The starting design is a 63-residue minibinder that lays its first helix against a largely helical surface of the target, Secretion activator protein (possibly a single domain of it).

Target sequence: MDIKSQLIAGVRDREMGFSDHPADRGGPRKDGITEAVARQYGYQGDMRDLPDSLIDHIYADRYWRSLNLDEFSPLSEDLTVVLFDYGVNSGPGRAARDLQRALNVLNRRGADYPDIAADGAIGPKSMAAVSAFAAKHGDEGVEILADIVNGMRLAFLVELSERDESQEAFTFGWLRRVIHLLWA

Starting binder sequence: RRLTYLERLVAADLRERIRELGFRARLDVATGRLSPSPQGSDIEEFLASLSPRRREILEEIQA

This is the structural model for those sequences.
Amino acid sequence: MDIKSQLIAGVRDREMGFSDHPADRGGPRKDGITEAVARQYGYQGDMRDLPDSLIDHIYADRYWRSLNLDEFSPLSEDLTVVLFDYGVNSGPGRAARDLQRALNVLNRRGADYPDIAADGAIGPKSMAAVSAFAAKHGDEGVEILADIVNGMRLAFLVELSERDESQEAFTFGWLRRVIHLLWA
Amino acid sequence: RRLTYLERLVAADLRERIRELGFRARLDVATGRLSPSPQGSDIEEFLASLSPRRREILEEIQA
């Protein structure tokens, strides 16, 4: 099974099933897909019946294609996994922007590669920056970069919980999961 | 050796699954009846279903 399929299967397994929790502002969900998102993709049926093929398509479109991971993934499997997982968890634009921010602060004031726009869009300039970073710092450096981006997610989740007390019911579980990804 | 991030996602899922199995056991105790935790069979069945690779990952995170 390729990495794309493996990541989507993993998300669906973690989010498995139909839910309509009253505290969930997104309303009914199937395998983590909200009704609003399903309707955005043209589905007009009952959320309990959301087809597997559409769920897979939605995850691929929103969290793999939007991050340009077909072109990006040959640069680093670890960064691809972190971008996808962070993107599903907290938004693909935020994951991409944090990678771009990390690349910018690590370029030695432009000596190693130019600053890039931290705009949340993974394009040729972002990929060139990753390639240059990898050429300078090797595989170990890229693993460290993946950990940095994941750590930025940790900081964001703390900030989110500070701003929105309704999220505190979930905070420890989120933070524990991110910490386990850093430790393992 | 360090796990790749793909392996780390597997490890996180395994940790969560094991904790869920333990949580069910504690809920039974909380209702005021000592019942066997979800039987060794639930945990044993989960562990027996693991591929050799997933079993290796589980052993690394428990060491």
């Amino acid at each position: 099974m390729d990495i794309k399929s493996q990541l989507i299967a993993g998300v669906r397994d973690r989010e498995m099933g139909f839910s309509d929790h009253p505290a969930d502002r997104g309303g009914p969900r199937k395998d983590g897909i909200t009704e609003a998102v399903a309707r955005q993709y043209g589905y007009q049926g009952d959320m309990r019946d959301l087809p597997d093929s559409l769920i897979d398509h939605i995850y691929a479109d929103r969290y793999w294609r939007s991050l340009n991971l077909d072109e990006f993934s040959p640069l680093s499997e670890d960064l691809t996994v972190v971008l996808f997982d962070y993107g599903v968890n907290s938004g693909p634009g935020r994951a991409a922007r944090d990678l771009q921010r990390a690349l910018n602060v690590l370029n030695r004031r432009g000596a190693d590669y130019p600053d890039i726009a931290a705009d949340g869009a993974i394009g040729p300039k972002s990929m060139a920056a990753v390639s240059a970073f990898a050429a300078k710092h090797g595989d170990e450096g890229v693993e460290i970069l993946a950990d940095i981006v994941n750590g930025m997610r940790l900081a964001f989740l703390v900030e989110l919980s500070e701003r929105d007390e309704s999220q505190e019911a979930f905070t420890f579980g989120w933070l524990r999961r991110v910490i386990h990804l850093l430790w393992a | 050796r360090r796990l790749t991030y793909l392996e780390r996602l597997v490890a996180a899922d395994l940790r969560e699954r094991i904790r869920e199995l333990g949580f069910r056991a504690r809920l039974d105790v909380a209702t005021g009846r000592l019942s066997p935790s979800p039987q060794g069979s639930d945990i044993e069945e989960f562990l027996a279903s693991l591929s050799p690779r997933r079993r290796e990952i589980l052993e690394e995170i428990q060491a």

Binder Tyr5 nestles among target Asp78, Val81, Val82, Ala146 and Asn150, while binder Leu6 and Leu9 also cover target Val81. Salt bridges flank this patch: binder Arg2 and Arg8 pair with target Asp147, and binder Asp13 and Glu16 with target Arg14 and Arg176, respectively. All structures and outcomes here are computed predictions, with no measurement of binding behind them. Each variant is built on the best design so far, called the reference, and compared with it. Substitutions are always in the binder.

Does predicted binding survive p.Leu3Val intact? No, it weakens. Binder Leu3, in the loop before the first helix, rests against target Ala184, and with valine there the binder cannot be placed reliably. A shorter side chain that branches next to the backbone may suit this loop less well. Leu3 stays.

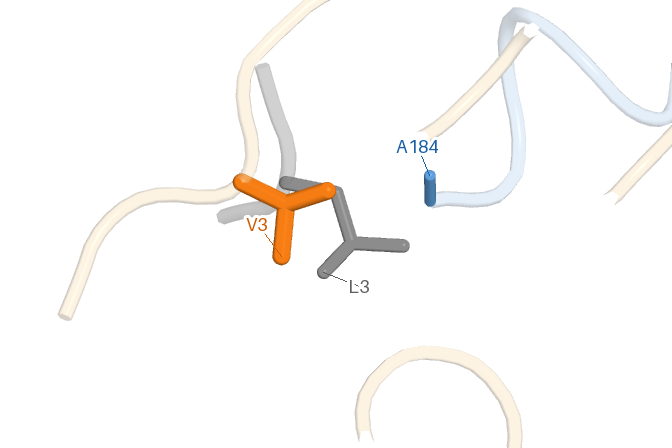
The p.Leu3Val site beside target Ala184, with the old side chain in gray, the new one in orange and the target in blue. These views use one predicted model apiece and draw its polar contacts as dashes; the description keeps to bonds found in a majority of the models.

Is p.Val29Ile with p.Arg53Asn harmful or helpful to the modelled complex? Helpful. Neither binder position, 29 in a loop or 53 in the third helix, touches the target consistently before or after. Binder Tyr5 gains a hydrogen bond to target Asn150, but the contacts do not reveal how either substitution contributes. Both are carried into the new reference.

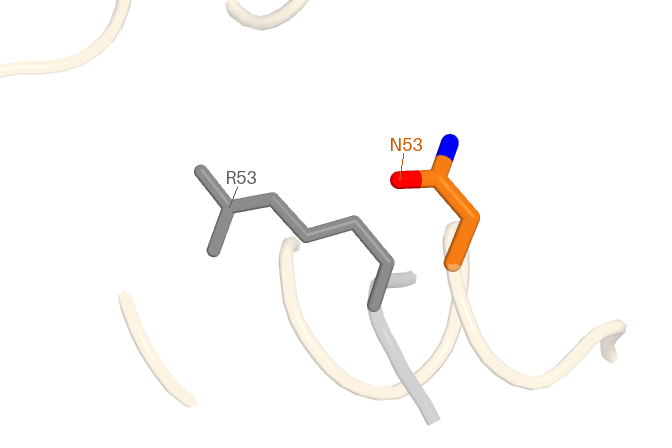
The p.Arg53Asn site, with no target residue near enough to be drawn.

Does predicted binding rise after p.Leu9Arg and p.Ala12Arg? No, it falls sharply. In the first helix, binder Leu9 lies against target Val81, Asp85 and Leu181, and binder Ala12 grazes that same leucine. The variant has no dependable binding position. Long, charged side chains are probably hard to accommodate on this partly hydrophobic surface, though the effects of the two cannot be separated. Neither is kept.

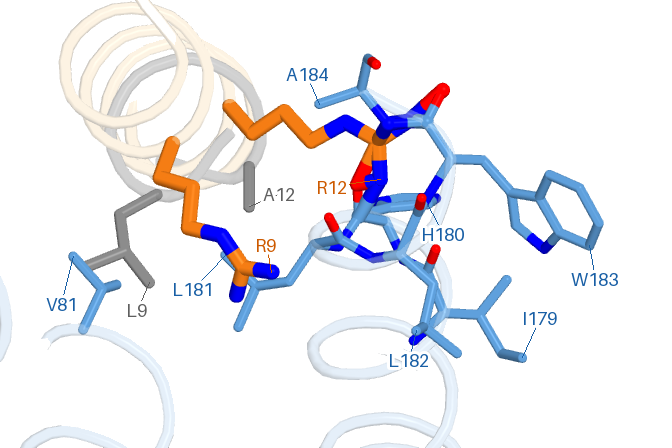
The p.Leu9Arg and p.Ala12Arg sites with target Val81 and the stretch from Ile179 to Ala184.

Is binding expected to survive p.Ala12Val intact? No, it weakens. Where binder Ala12 only brushes target Leu181, valine presses against both His180 and Leu181. Binder Asp13 gains a salt bridge to target Arg177, while binder Leu6 leaves target Val81. The added bulk may shift the helix in this reference, but the contacts give no clear reason for the decline. The reference is unchanged.

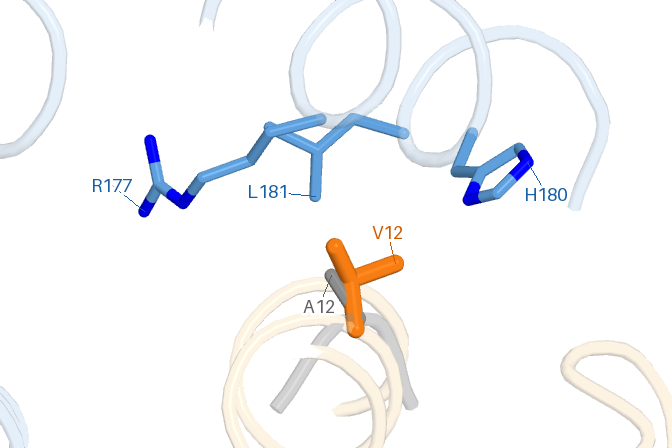
The p.Ala12Val site with target Arg177, His180 and Leu181.

Do p.Leu6Lys and p.Leu9Phe together harm or help the predicted complex? They harm it. Binder Leu6 covers target Leu7 and Val81, a helical turn from where binder Leu9 meets target Val81, Asp85 and Leu181. No trustworthy arrangement emerges for the variant. The rigid ring may crowd the interface, or the lysine may replace hydrophobic contact poorly. Both leucines remain.

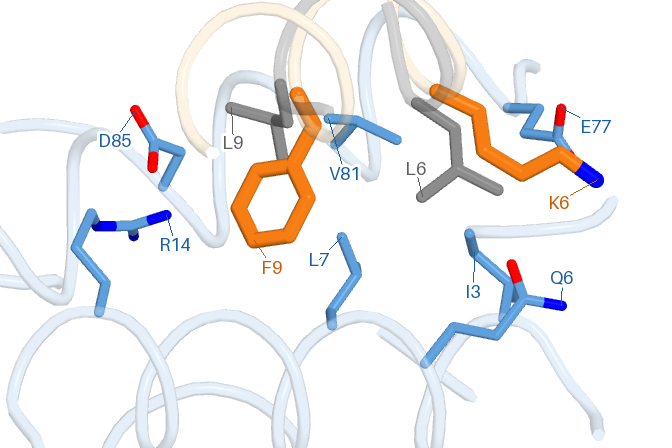
The p.Leu6Lys and p.Leu9Phe sites with target residues including Leu7, Glu77, Val81 and Asp85.

Does computed binding rise after p.Arg54Gln? No, it stays about flat. At this position in the binder's third helix, neither arginine nor glutamine holds a lasting contact with the target, which may be why removing the charge matters little. The reference keeps Arg54.

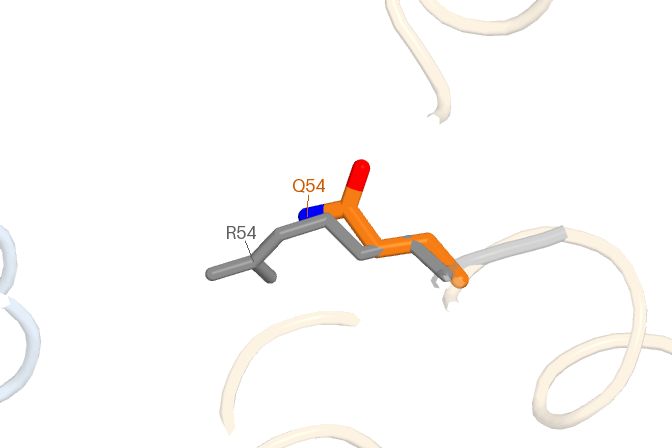
The p.Arg54Gln site, with no target residue within drawing distance.

Does modelled binding survive p.Leu6Arg? Yes, essentially intact. Binder Leu6 contacts target Leu7 and Val81, whereas arginine lies along target Ile3 and Gln6, hydrogen bonds to Gln6 and forms a salt bridge with Glu77. The new polar contacts appear to offset the lost hydrophobic ones, suggesting that this position accepts more than one chemistry. With no net gain, the substitution is left behind.

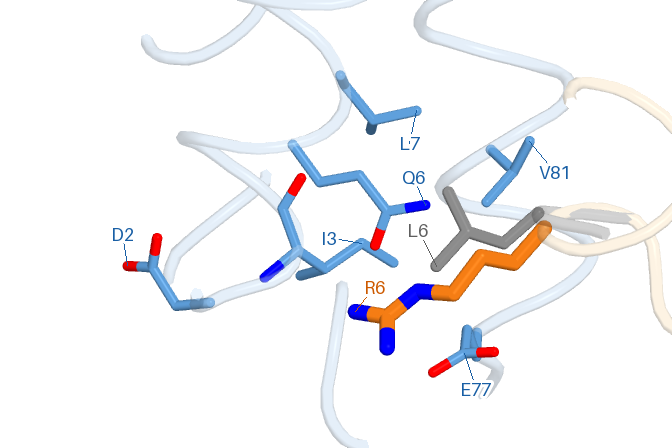
The p.Leu6Arg site with target Asp2, Ile3, Gln6, Leu7, Glu77 and Val81.

Is p.Leu6Arg combined with p.Pro36Ala harmful or helpful? Neither; the prediction is roughly neutral. Binder Arg6 again trades target Leu7 and Val81 for Ile3, Gln6 and Glu77. Binder position 36, in the second strand, has no persistent target partner as proline or alanine. Binder Tyr5 loses its hydrogen bond to target Asn150, hinting that this bond is dispensable. The reference stands.

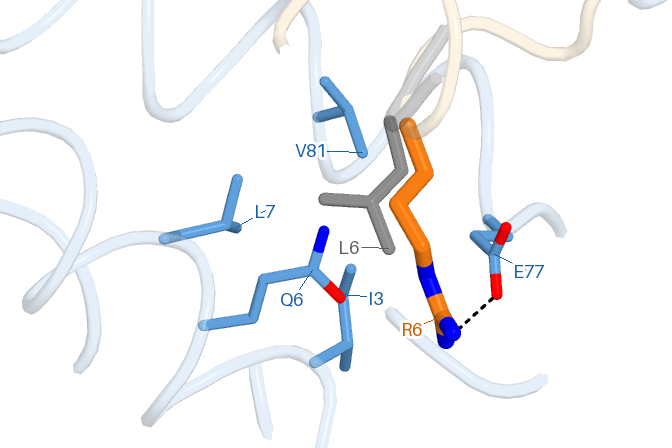
The p.Leu6Arg site in this variant, with target Ile3, Gln6, Leu7, Glu77 and Val81.

Does predicted binding rise after p.Arg15Asp? Yes, it rises greatly. Binder Arg15, in the first helix, leans on target His180, which aspartate scarcely reaches. Around it, however, binder Asp13 gains a salt bridge to target Arg177, binder Glu16 settles against that arginine, and binder Ile29 meets target His180. Binder Leu6 and Leu9 lose contact with target Val81, and binder Tyr5 loses its hydrogen bond to target Asn150.

The likely explanation is electrostatic. Target Arg176 and Arg177 make this region positive, so swapping a positive binder charge for a negative one may ease the approach even without a salt bridge of its own. This variant becomes the reference.

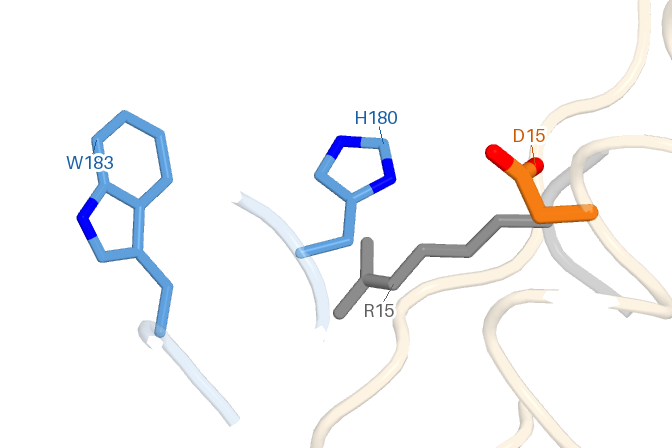
The p.Arg15Asp site with target His180 and Trp183.

Does computed binding survive p.Asp13Gln and p.Ile57Gly intact? No, it weakens severely. Binder Asp13 bridges target Arg14 and Arg177, while binder Ile57, in the third helix, only skims target Gln6. The variant's placement on the target is uncertain. Glutamine lacks the charge for those salt bridges, and glycine may destabilize the helix, so either could be responsible. Both are discarded.

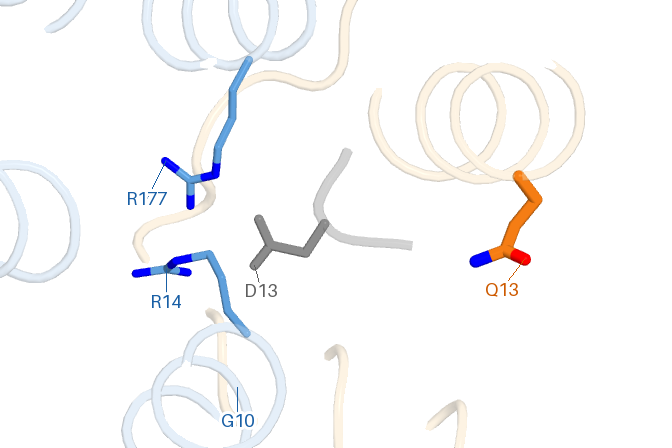
The p.Asp13Gln site, overlaid on the reference's pose, with target Gly10, Arg14 and Arg177.

Is p.Leu3Ile with p.Glu56Asp harmful or helpful to the modelled complex? Very harmful. Binder Leu3 touches target Ala184, whereas binder Glu56, in the third helix, has no regular target contact. The variant yields no convincing docked position. Isoleucine, like valine, branches next to the backbone, which may be unwelcome at position 3, but aspartate also supports helices less well than glutamate. Neither is carried forward.

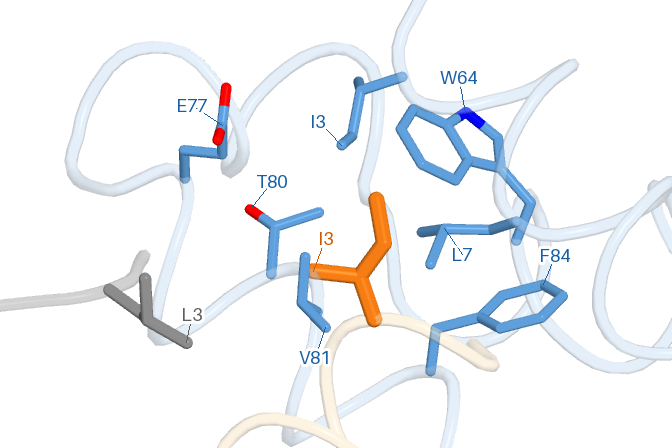
The p.Leu3Ile site, overlaid on the reference's pose, with target residues including Ile3, Leu7, Trp64 and Val81.

Is binding expected to rise after p.Asp13Glu and p.Glu16Lys? No, it falls. At binder position 13, salt bridges to target Arg14 and Arg177 give way to a faint touch on Gly10. At binder position 16, lysine retains neither the salt bridge to target Arg176 nor the contact with Arg177. Binder Ile29 also leaves target Ala184. Both acid length and charge may matter opposite these arginines, though this pair isolates neither. The reference holds.

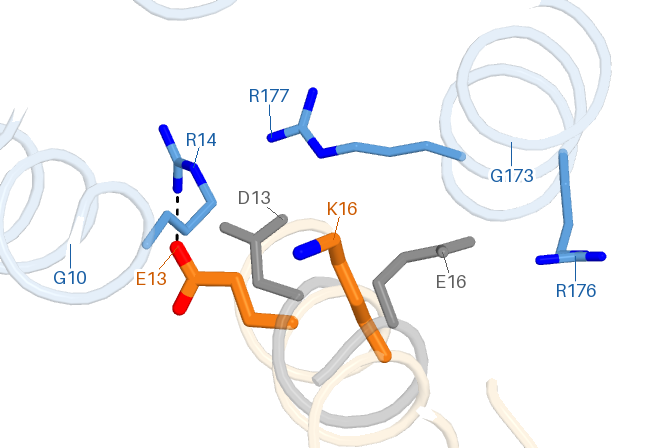
The p.Asp13Glu and p.Glu16Lys sites with target Gly10, Arg14, Gly173, Arg176 and Arg177.

Does predicted binding withstand p.Leu9Ile? Yes, it is about the same. Isoleucine preserves the leucine's contacts with target Asp85 and Leu181 and adds Val81. Binder Leu21 picks up target Met16, while binder Ile29 loses target Ala184. A similarly sized aliphatic side chain seems to serve equally well here, and Leu9 is retained.

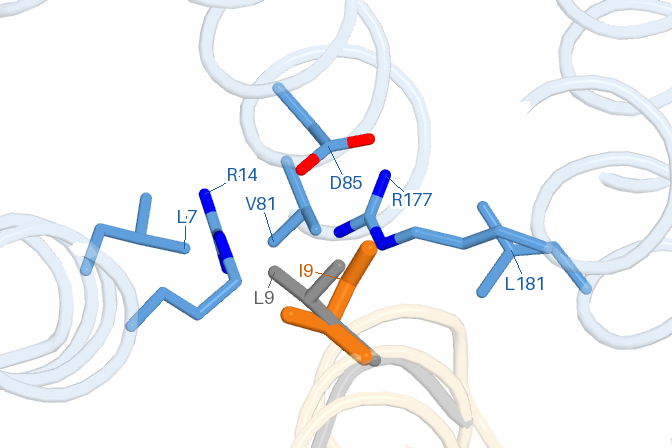
The p.Leu9Ile site with target Leu7, Arg14, Val81, Asp85, Arg177 and Leu181.

Do p.Ile29Leu and p.Asn53Trp harm or help the computed complex? Neither; they are roughly neutral. Binder Leu29 keeps the contact with target His180 but gives up Ala184. Binder Trp53 rests on target Met1 and Gln6, which asparagine hardly reaches. Binder Tyr5 gains target Leu181 and binder Arg54 hydrogen bonds to the backbone of target Ala9, while binder Glu16 no longer lies against target Arg177. Gains and losses may cancel, and the reference stays.

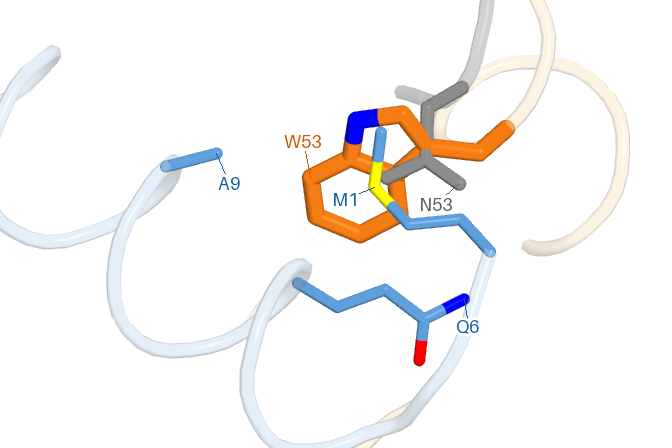
The p.Asn53Trp site with target Met1, Gln6 and Ala9.

Does modelled binding rise after p.Ala12Val and p.Glu60Arg? Yes, it rises. Binder Val12 fits against target Arg177, His180 and Leu181, which alanine merely grazes. Binder position 60, in the third helix, has no sustained target contact either way. Binder Arg2 gains hydrogen bonds to the backbone of target Leu182 and Ala184, binder Leu9 regains target Val81, and binder Glu16 loses its salt bridge to target Arg176.

Valine alone is unfavorable in the earlier reference, so context may matter. Binder Asp15 might now seat the helix to suit it, or Arg60 might help indirectly. Both substitutions enter the reference, with the credit unresolved.

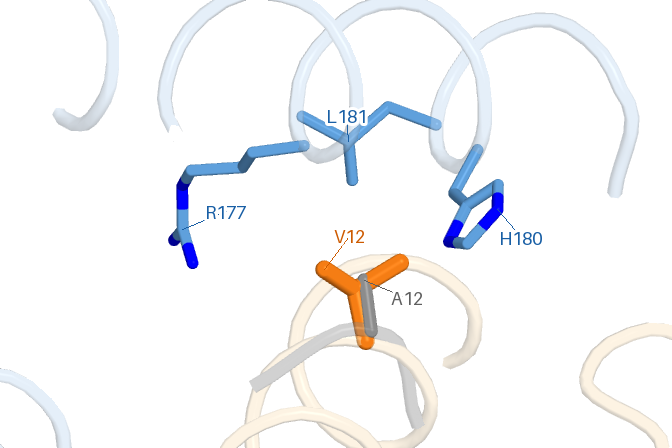
The p.Ala12Val site in this variant, with target Arg177, His180 and Leu181.

Does predicted binding survive p.Arg2Leu and p.Leu9Lys intact? No, it weakens. In the binder's opening loop, leucine loses the arginine's salt bridges to target Glu143 and Asp147 and its hydrogen bonds to the target backbone. Binder Lys9 trades target Leu181 for Leu7 and forms a salt bridge with Asp85, but sits near the like charges of target Arg14 and Arg177. Binder Asp13 also approaches the negative target Asp85, and binder Ser51 hydrogen bonds to target Asp13. Lost anchoring and repulsion plausibly outweigh the new bonds. Neither substitution is kept.

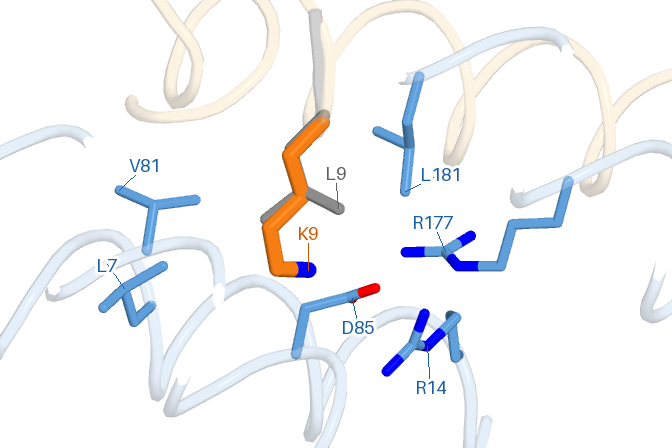
The p.Leu9Lys site with target Leu7, Arg14, Val81, Asp85, Arg177 and Leu181.

The best design overall carries p.Ala12Val, p.Arg15Asp, p.Val29Ile, p.Arg53Asn and p.Glu60Arg. It is predicted to be far better than the start, and its interface is modelled with confidence.

Final binder sequence: RRLTYLERLVAVDLDERIRELGFRARLDIATGRLSPSPQGSDIEEFLASLSPNRREILERIQA

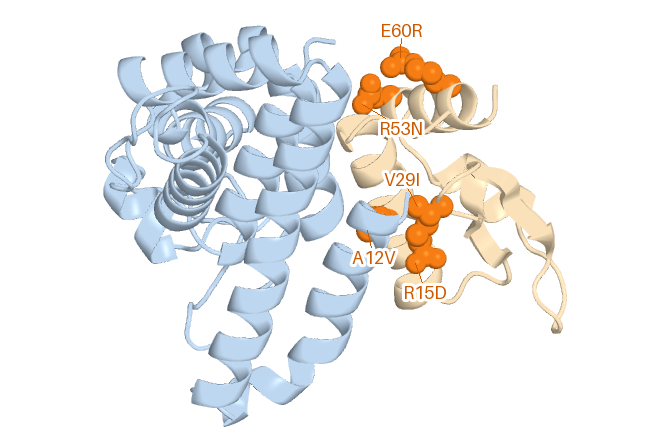
The whole final complex, with the target in pale blue, the binder in pale orange and the side chains that differ from the start as orange spheres.

Against this target, the predictions favor a binder helix with a hydrophobic middle, positive charge at its beginning and negative charge further along. In the middle, binder Tyr5, never varied, sits among target Asp78, Val81, Val82 and Ala146. Binder position 9 suits leucine or isoleucine, position 6 accepts leucine or arginine, and position 12 takes alanine or, depending on context, valine. Binder Arg2 and Arg8 complement target Glu143 and Asp147. Binder Asp13 and Glu16 engage the patch formed by target Arg14, Arg176 and Arg177, and aspartate at binder position 15 gives the clearest gain from a single substitution. From a loop, binder Ile29 adds hydrophobic contact with target His180.

The predictions argue against positive residues at binder positions 15 and 16, charged or aromatic ones at 9, valine or isoleucine at 3, and replacing Arg2 or Asp13. Most of these cautions rest on paired substitutions and are correspondingly less certain. Extra contact alone does not reliably improve predicted binding, and the favored designs combine a close fit with charges that complement the nearby target surface.